Designing a minibinder against a Clostridium acetyltransferase

The target is a GNAT family N-acetyltransferase from Clostridium, with this sequence: MLDINLTIDNMTILSIQKEDVIYVDDYLKNQCRSQKEELEVGDIYEKFLEYYVSENEFFLKINDKENHEILGIIKGRVEFKNPHEAWIWSISLNKSMRSKGIGSIILKKLSIYLKEEYGVRDFYTRIIKENGSKLKFWTRNGYEVIRVSEELYKANNKRSNMFILKKSLGRYNNGQIYAMEK

The binder has 73 residues and starts as: RRRRMSADEKTALADLIIDVFGDDDDDDDDDDGDAVARLVDRILDEMASLVASGSLSRDDFEDYRRRLLALKR

Predicted complex (target, then binder):
């Protein structure tokens, strides 16, 4: 597991520990179906173990700094390739925090953290067709679709497309060194 | 390294864009207007190259073009 710890205003973003799993499960039980599917969180204990034994994965809680309430969940992975890559699979926020620009702030700060701490240069995410509304969020944050693949659709036994998005910073930074990154 | 998307990939993306942005929500999303316009222009440019190469029929392209351009209004 990657050990991540950062503070944004009145929130802390922390790698989940064994003791957090029951509270993360409670948070997930209160989320809508589309957010649960995006996180791929069917068996939370299985997903925790996969993350915990992985050298490259992160599984984060977003806490209120004062009351420690779970406000959201983040899952992803760093690939130590050349260049280093990160996959930020989703940012789940509870209902009271959505549509206020908070998700974009978290994504930006986490992306800066991953660049500084792990040397990440290229950022990726994926959305499935059933979560298509997320296209707006990722596009607004500088991601663009670079690939579409088929994946077996879990409901109604039909195939569904997976859309792979990349933040295009690396292309604009070739030879022009990073002036536009903020 | 970014590579070219196939014709099936580009049409799947175009269908997603139409589905996501085709339901006119409130006018509250003014910032999203410019993002939508850039996304539409990009996918239209990529689909036009498919027509030139013969990978997409002109009739299918014109159907997508009408539907995608409507999102810029």
């Amino acid at each position: 597991m990657l050990d991540i710890n950062l503070t944004i205003d009145n929130m802390t973003i922390l790698s989940i520990q064994k003791e957090d799993v029951i509270y993360v499960d409670d948070y997930l039980k209160n989320q809508c179906r589309s957010q649960k599917e995006e996180l791929e969180v069917g068996d939370i204990y299985e997903k925790f173990l996969e993350y915990y034994v992985s050298e490259n994965e992160f599984f984060l809680k977003i806490n209120d700094k004062e009351n420690h309430e779970i406000l959201g969940i983040i899952k992803g992975r760093v690939e130590f390739k050349n260049p280093h890559e990160a996959w930020i699979w989703s940012i789940s926020l509870n209902k009271s925090m959505r549509s206020k620009g908070i998700g974009s702030i978290i994504l930006k700060k986490l992306s800066i953290y991953l660049k500084e701490e792990y040397g990440v240069r290229d950022f990726y995410t994926r959305i499935i067709k059933e979560n298509g509304s997320k296209l707006k969020f990722w596009t607004r944050n500088g991601y663009e679709v670079i690939r579409v693949s088929e994946e077996l659709y879990k409901a109604n036994n039909k195939r569904s497309n997976m859309f792979i998005l990349k933040k295009s910073l690396g292309r604009y930074n070739n030879g022009q060194i990073y002036a536009m990154e903020k | 390294r970014r590579r070219r998307m196939s014709a099936d990939e580009k049409t799947a993306l175009a269908d997603l864009i139409i589905d996501v942005f085709g339901d006119d929500d409130d006018d509250d999303d003014d910032d999203d207007g410019d993002a939508v316009a850039r996304l539409v222009d990009r996918i239209l440019d990529e689909m036009a190259s498919l027509v030139a190469s013969g990978s997409l029929s002109r009739d299918d392209f014109e159907d997508y073009r009408r539907r995608l351009l409507a999102l810029k209004r």

The target site combines a helical stretch (G132, S133, L135, K136, T139, R140), strand residues (E144 through V148, N161, F163) and the loop residues S99 and K129. All structures and binding outcomes here are computed, and none is measured.

Each step makes replacements in the incumbent, the best design so far. At first this is the starting design, which has no reliable modelled position on the target.

What happens with L13→I and L16→Y, both in the binder's first helix?

Prediction: Binding is predicted to be weaker. Isoleucine branches closer to the backbone than leucine, and tyrosine adds a large ring, but neither design docks clearly enough for contacts to explain the loss.

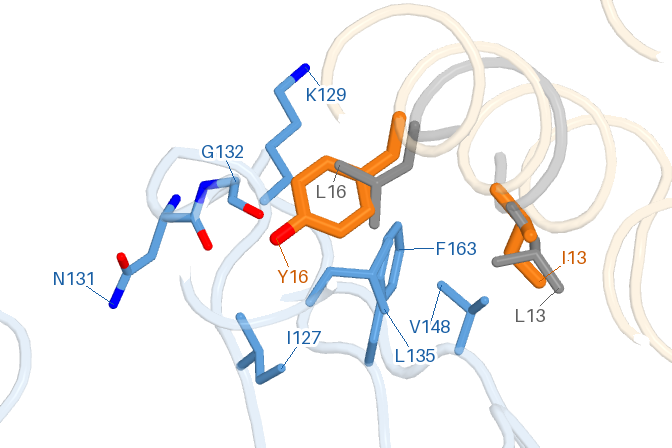
L16→Y and L13→I near target G132, L135, V148 and F163, with old side chains gray, new ones orange and target residues blue. Only one of the repeated predictions is pictured each time, with dashes for its possible hydrogen bonds; a bond that most other predictions lack is treated as absent in the text.

What about M5→L in the binder's opening loop, with A12→P in its first helix?

Prediction: The pair weakens predicted binding, and placement remains uncertain. Proline lacks the backbone hydrogen that a helix uses for bonding, so it may be responsible, but the replacements are not tested separately.

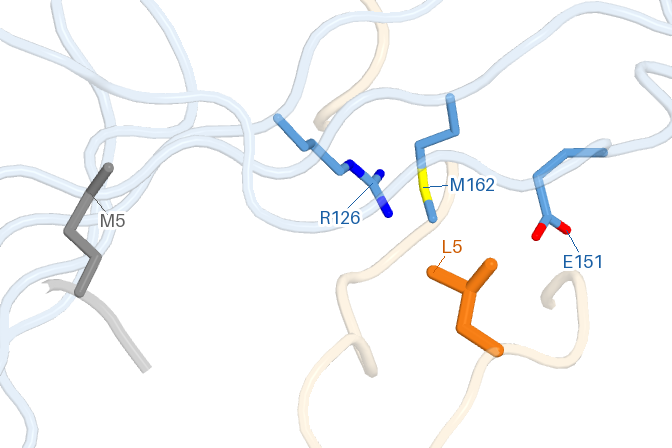
M5→L with target R126, E151 and M162, the old binder overlaid on the new pose.

How does the binder fare with E9→I and L13→Y in the first helix and D29→W in the following loop?

Prediction: Predicted binding is weaker than at the start. Two acidic side chains become hydrophobic and a leucine becomes aromatic, yet no dependable interface emerges.

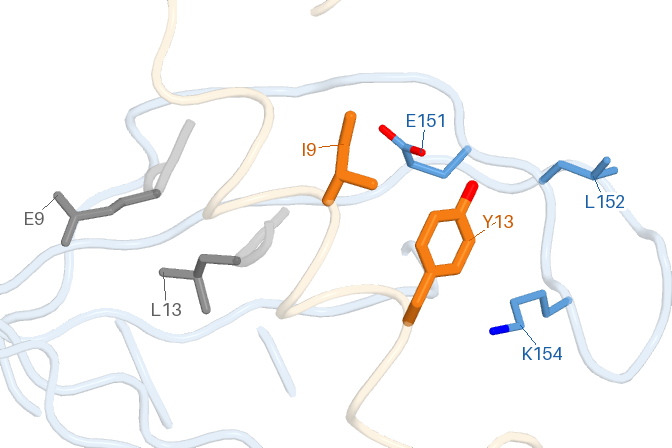
L13→Y and E9→I with target E151, L152 and K154, the old binder overlaid on the new pose.

What follows from L16→I in the binder's first helix, with D32→G and R42→V in its second?

Prediction: Again, predicted binding weakens. Each new residue favors a helix less than the one it replaces, a possible cause, though there is no trustworthy pose to examine.

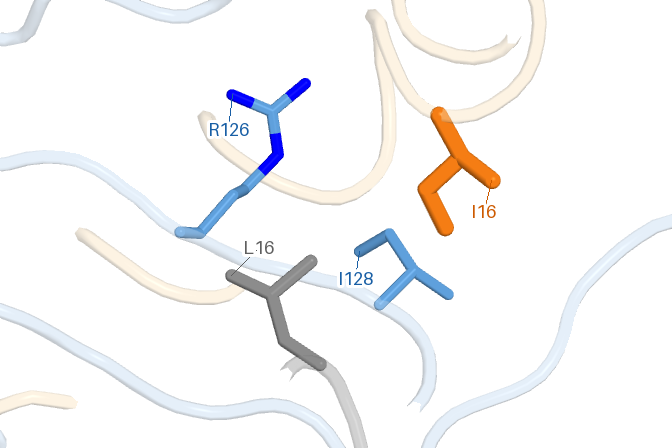
L16→I with target R126 and I128, the old binder overlaid on the new pose.

What do the binder loop replacements R3→K and D29→F do alongside F21→N in the first helix?

Prediction: They give weaker predicted binding, so the starting design remains the incumbent. An aromatic ring leaves the helix and another appears in a loop, but with docking still unresolved, the reason is unclear.

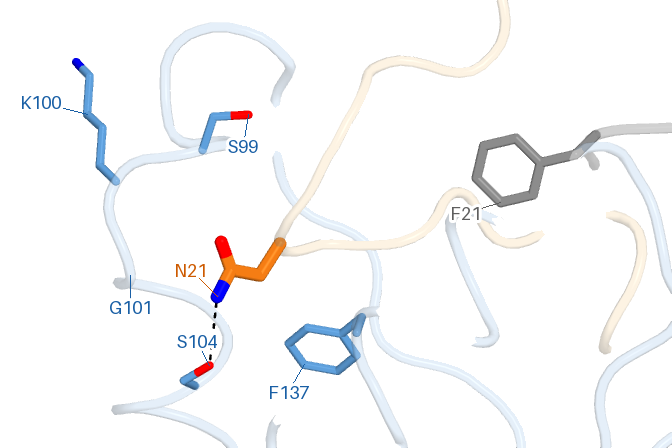
F21→N with target S99, K100 and F137, the old binder overlaid on the new pose.

What if the binder takes K10→L and F21→Y in the first helix and D28→L in the loop?

Prediction: Predicted binding is stronger, and all three replacements carry forward. The binder now has a defined pose, with Y21 resting against target K136. Tyrosine plausibly suits this spot because its ring can lie along lysine's carbon chain while its hydroxyl tolerates water. Binder L10 and L28 make no lasting target contact, but they could help indirectly, so the credit belongs to the group.

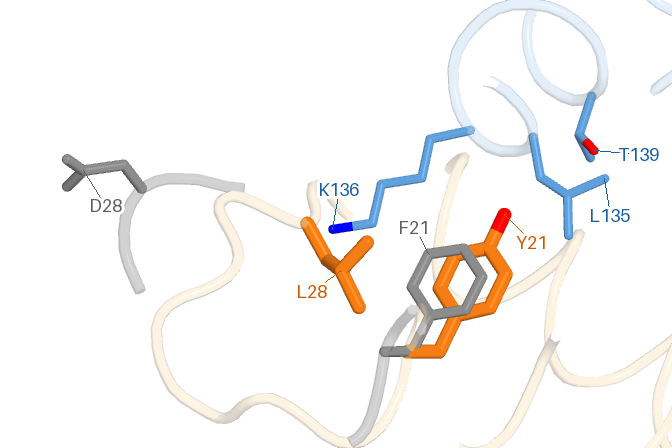
F21→Y and D28→L with target L135, K136 and T139.

How do M5→Q in the binder's opening loop, E9→P in its first helix and R38→Q in its second compare?

Prediction: This variant's predicted binding is weaker than the incumbent's. Binder M5 lies against target V145 and I146, hydrophobic contacts that polar Q5 gives up. Binder P9 still touches target V148 but lacks the hydrogen bond E9 makes to its backbone. Position 38 has no consistent contact either way. The pose shifts and binder R3 moves away from the similarly charged target R147, apparently too little relief to offset the losses.

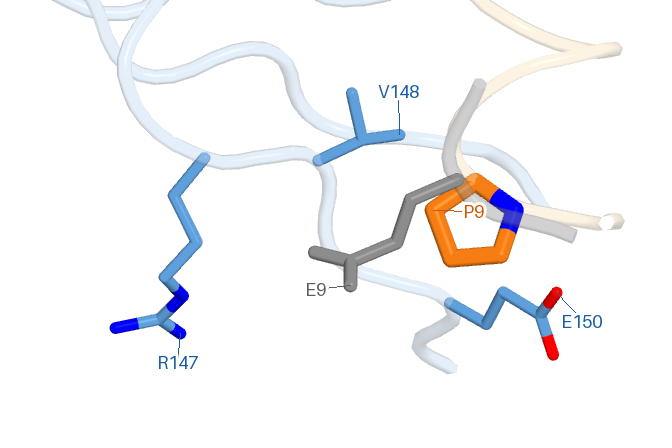
E9→P with target R147, V148 and E150.

What is the effect of R2→I in the binder's opening loop together with E9→M?

Prediction: Weaker binding is predicted, and the pose becomes uncertain. Binder R2 has no regular target partner, whereas E9 hydrogen bonds to the backbone of target V148. Methionine is a poor substitute in that role, making it the likelier cause.

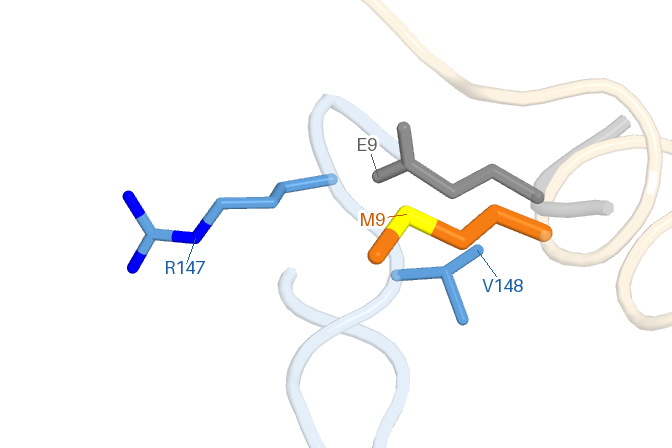
E9→M with target R147 and V148.

What happens when three binder arginines are replaced, through R1→N, R2→S and R42→Q?

Prediction: Predicted binding is about the same, and the incumbent stays. In the opening loop, N1 loses R1's salt bridge to target E181, and position 2 remains unengaged. In the second helix, Q42 keeps the hydrogen bond to the backbone of target V145 but loses the salt bridge to E144. A shift brings binder A35 against target T139. Either the salt bridges contribute little or the new packing compensates.

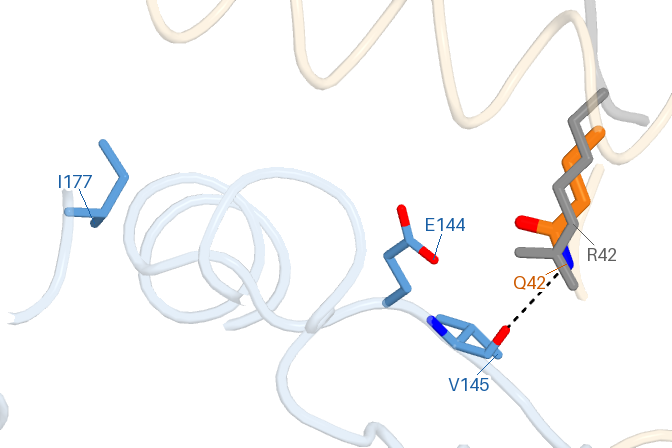
R42→Q with target E144, V145 and I177.

How does the binder respond to E9→F and V20→N in its first helix?

Prediction: Predicted binding becomes much weaker, with no dependable placement. Phenylalanine cannot reproduce E9's side-chain hydrogen bond to target V148. Binder V20 nestles against target G132 and K136, where polar asparagine may pack poorly. Either replacement could account for the loss.

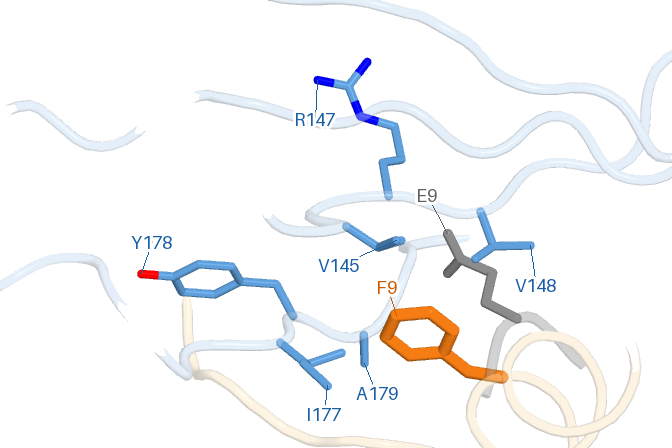
E9→F with target V145, R147, V148 and I177.

What comes of R1→Q and M5→L in the binder's opening loop?

Prediction: Much stronger predicted binding makes this the new incumbent. Binder Q1 trades the salt bridge with target E181 for packing and a hydrogen bond between their backbones. Where M5 meets target V145 and I146, L5 meets V148, I177, Y178 and A179, a largely hydrophobic patch suited to leucine.

As the pose shifts, binder R2 settles against target Y178, and binder R3 leaves target R147 to pack and pair backbones with A179. The gain may reflect a better fit of the whole loop. M5→L also appears in the weaker-predicted A12→P variant, so its companions and background seem to matter.

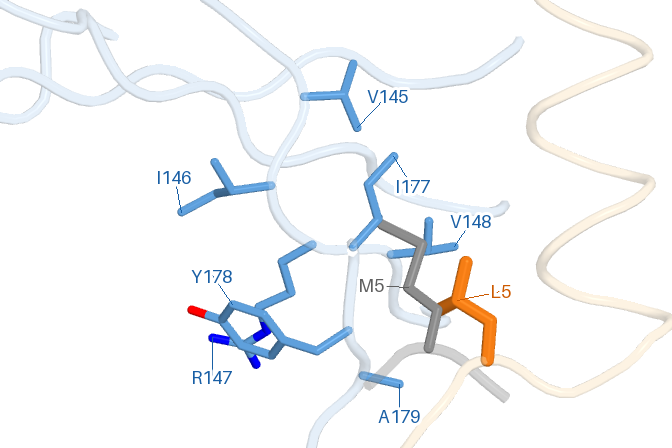
M5→L with target V145, I146, V148, I177, Y178 and A179.

Where do L13→M and L16→Y in the first helix leave the binder?

Prediction: They leave predicted binding much weaker and the pose unresolved. In the incumbent, L13 sits against target V145, V148, F163 and I177, and L16 against G132, L135 and F163. Leucine appears to fit this nonpolar surface closely, so tyrosine may crowd it and flexible methionine may fill it less well.

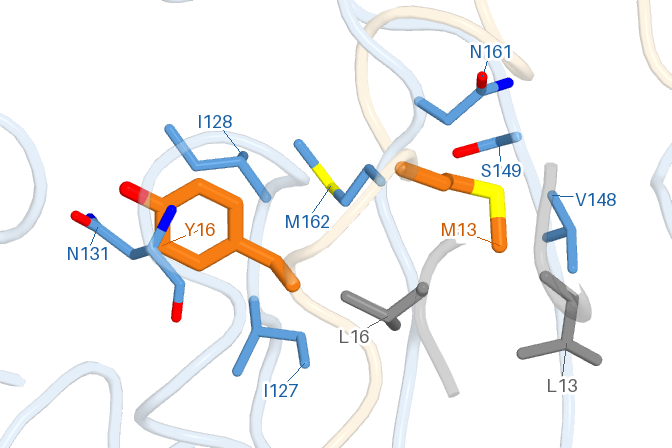
L16→Y and L13→M with target I127, N131, V148 and N161, the variant overlaid on the earlier pose.

What about R3→A in the binder's opening loop, paired with E9→F?

Prediction: Binding is computed to be far weaker, and no clear docking survives. The incumbent's R3 touches target A179 and E181, while its E9 packs against V148. Alanine could in principle keep R3's backbone hydrogen bond to A179, so suspicion falls on bulky F9, although lost arginine packing may contribute.

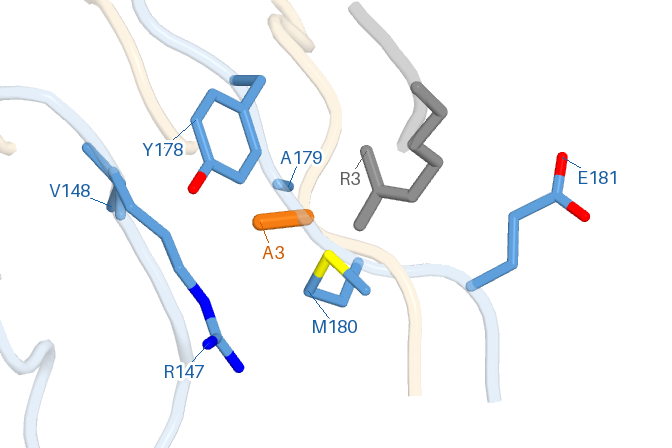
R3→A with target R147, A179 and E181, the variant overlaid on the earlier pose.

What results from E9→W in the binder's first helix and E46→K in its second?

Prediction: Predicted binding weakens sharply, and the binder loses its defined position. Tryptophan may be too large for E9's place beside target V148. Lysine also reverses the charge of binder E46, which hydrogen bonds to target Q176, so the cause is ambiguous.

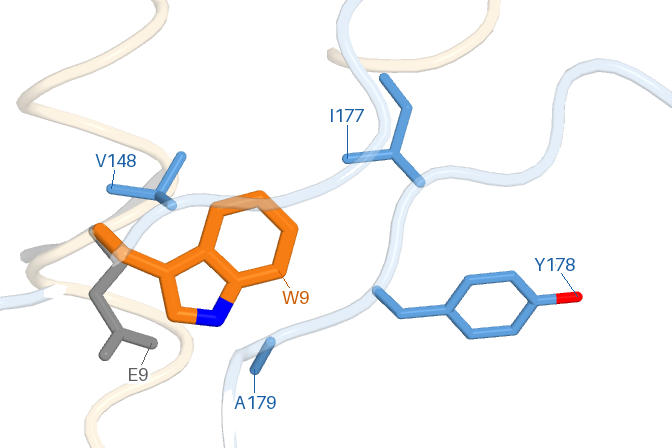
E9→W with target V148, I177, Y178 and A179.

How do R3→P in the opening loop and D19→E in the first helix affect the binder?

Prediction: Together they strengthen predicted binding, and both join the incumbent. Binder P3 lies against target I146, replacing R3's contacts with A179 and E181. Binder E19 only grazes target K129, where D19 has no persistent contact.

The pose shifts too. Binder R2 leaves target Y178 for a salt bridge with E144, binder L5 moves from target V148 to I146, and binder E9 regains its hydrogen bond to V148. Binder Q1 loses its backbone bond to target E181. Proline's rigid, nonpolar ring may steer the loop onto the strand, though its effect is not isolated.

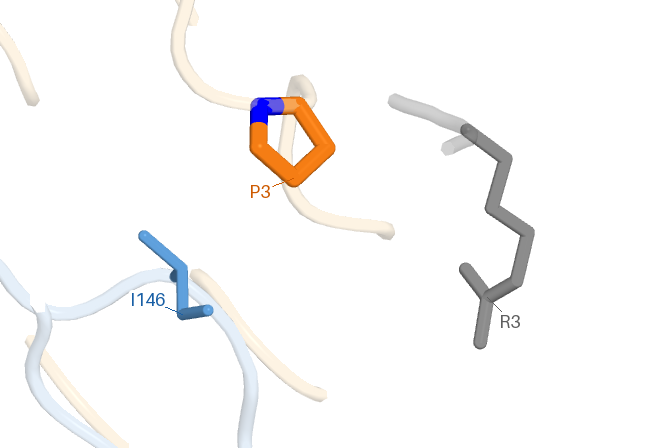
R3→P with target I146, the old binder overlaid on the new pose.

What if L13→Y in the binder's first helix accompanies D23→P in the following loop?

Prediction: The result is much weaker predicted binding, without a settled pose. Binder L13 fits against target V145 and F163, where tyrosine's larger ring and hydroxyl may be hard to accommodate. Binder D23 has no stable target contact, but proline could distort its loop.

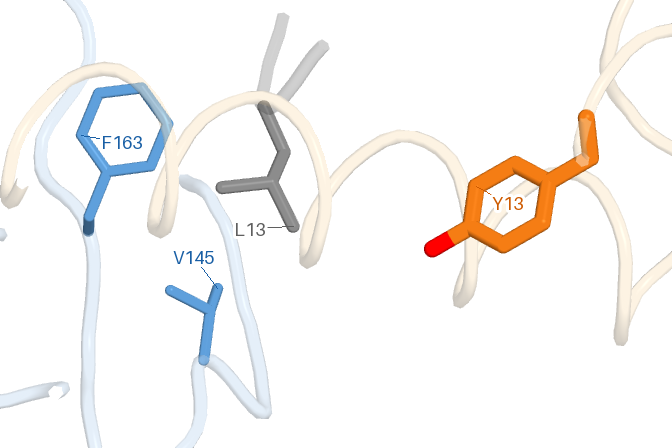
L13→Y with target V145 and F163, the variant overlaid on the earlier pose.

What does L13→Y do when paired with R4→K in the binder's opening loop?

Prediction: Predicted binding is again much weaker, the pose is uncertain, and the incumbent stands. R4→K preserves the charge at a position with no regular target partner. That points more firmly to tyrosine disrupting the packing against target V145 and F163.

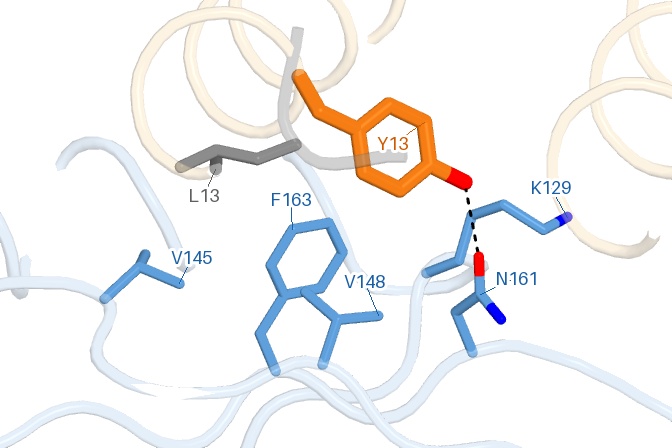
L13→Y with target K129, V145, V148, N161 and F163.

The best design overall carries R1→Q, R3→P, M5→L, K10→L, D19→E, F21→Y and D28→L. Its predicted binding is much stronger than the starting design's, and its interface is modelled with confidence.

Its sequence is: QRPRLSADELTALADLIIEVYGDDDDDLDDDDGDAVARLVDRILDEMASLVASGSLSRDDFEDYRRRLLALKR

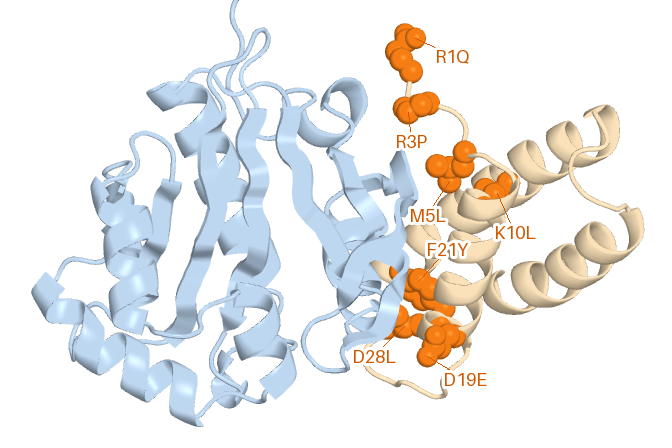
The final complex, with the target pale blue, the binder pale orange and side chains that differ from the start as orange spheres.

What does this target want from a binder? The predictions favor a helix with small to medium hydrophobic side chains: binder A12, L13 and L16 around target F163, and binder V20 against target G132, S133 and K136. Binder Y21 adds an aromatic ring against K136. In the opening loop, they favor nonpolar P3 and L5 against target I146.

Polar contacts border this core. Binder E9 and R42 hydrogen bond to the backbones of target V148 and V145, respectively, and glutamine can also supply the bond at 42. Binder R2 and D32 offer opposite charges to target E144 and R140, though their separate value is untested.

Because replacements always come in groups, advice on single positions is inference. The predictions favor keeping glutamate at binder position 9, leucine at 13 and 16, and valine at 20, while avoiding large aromatics at 9, 13 and 16 and proline in the first helix.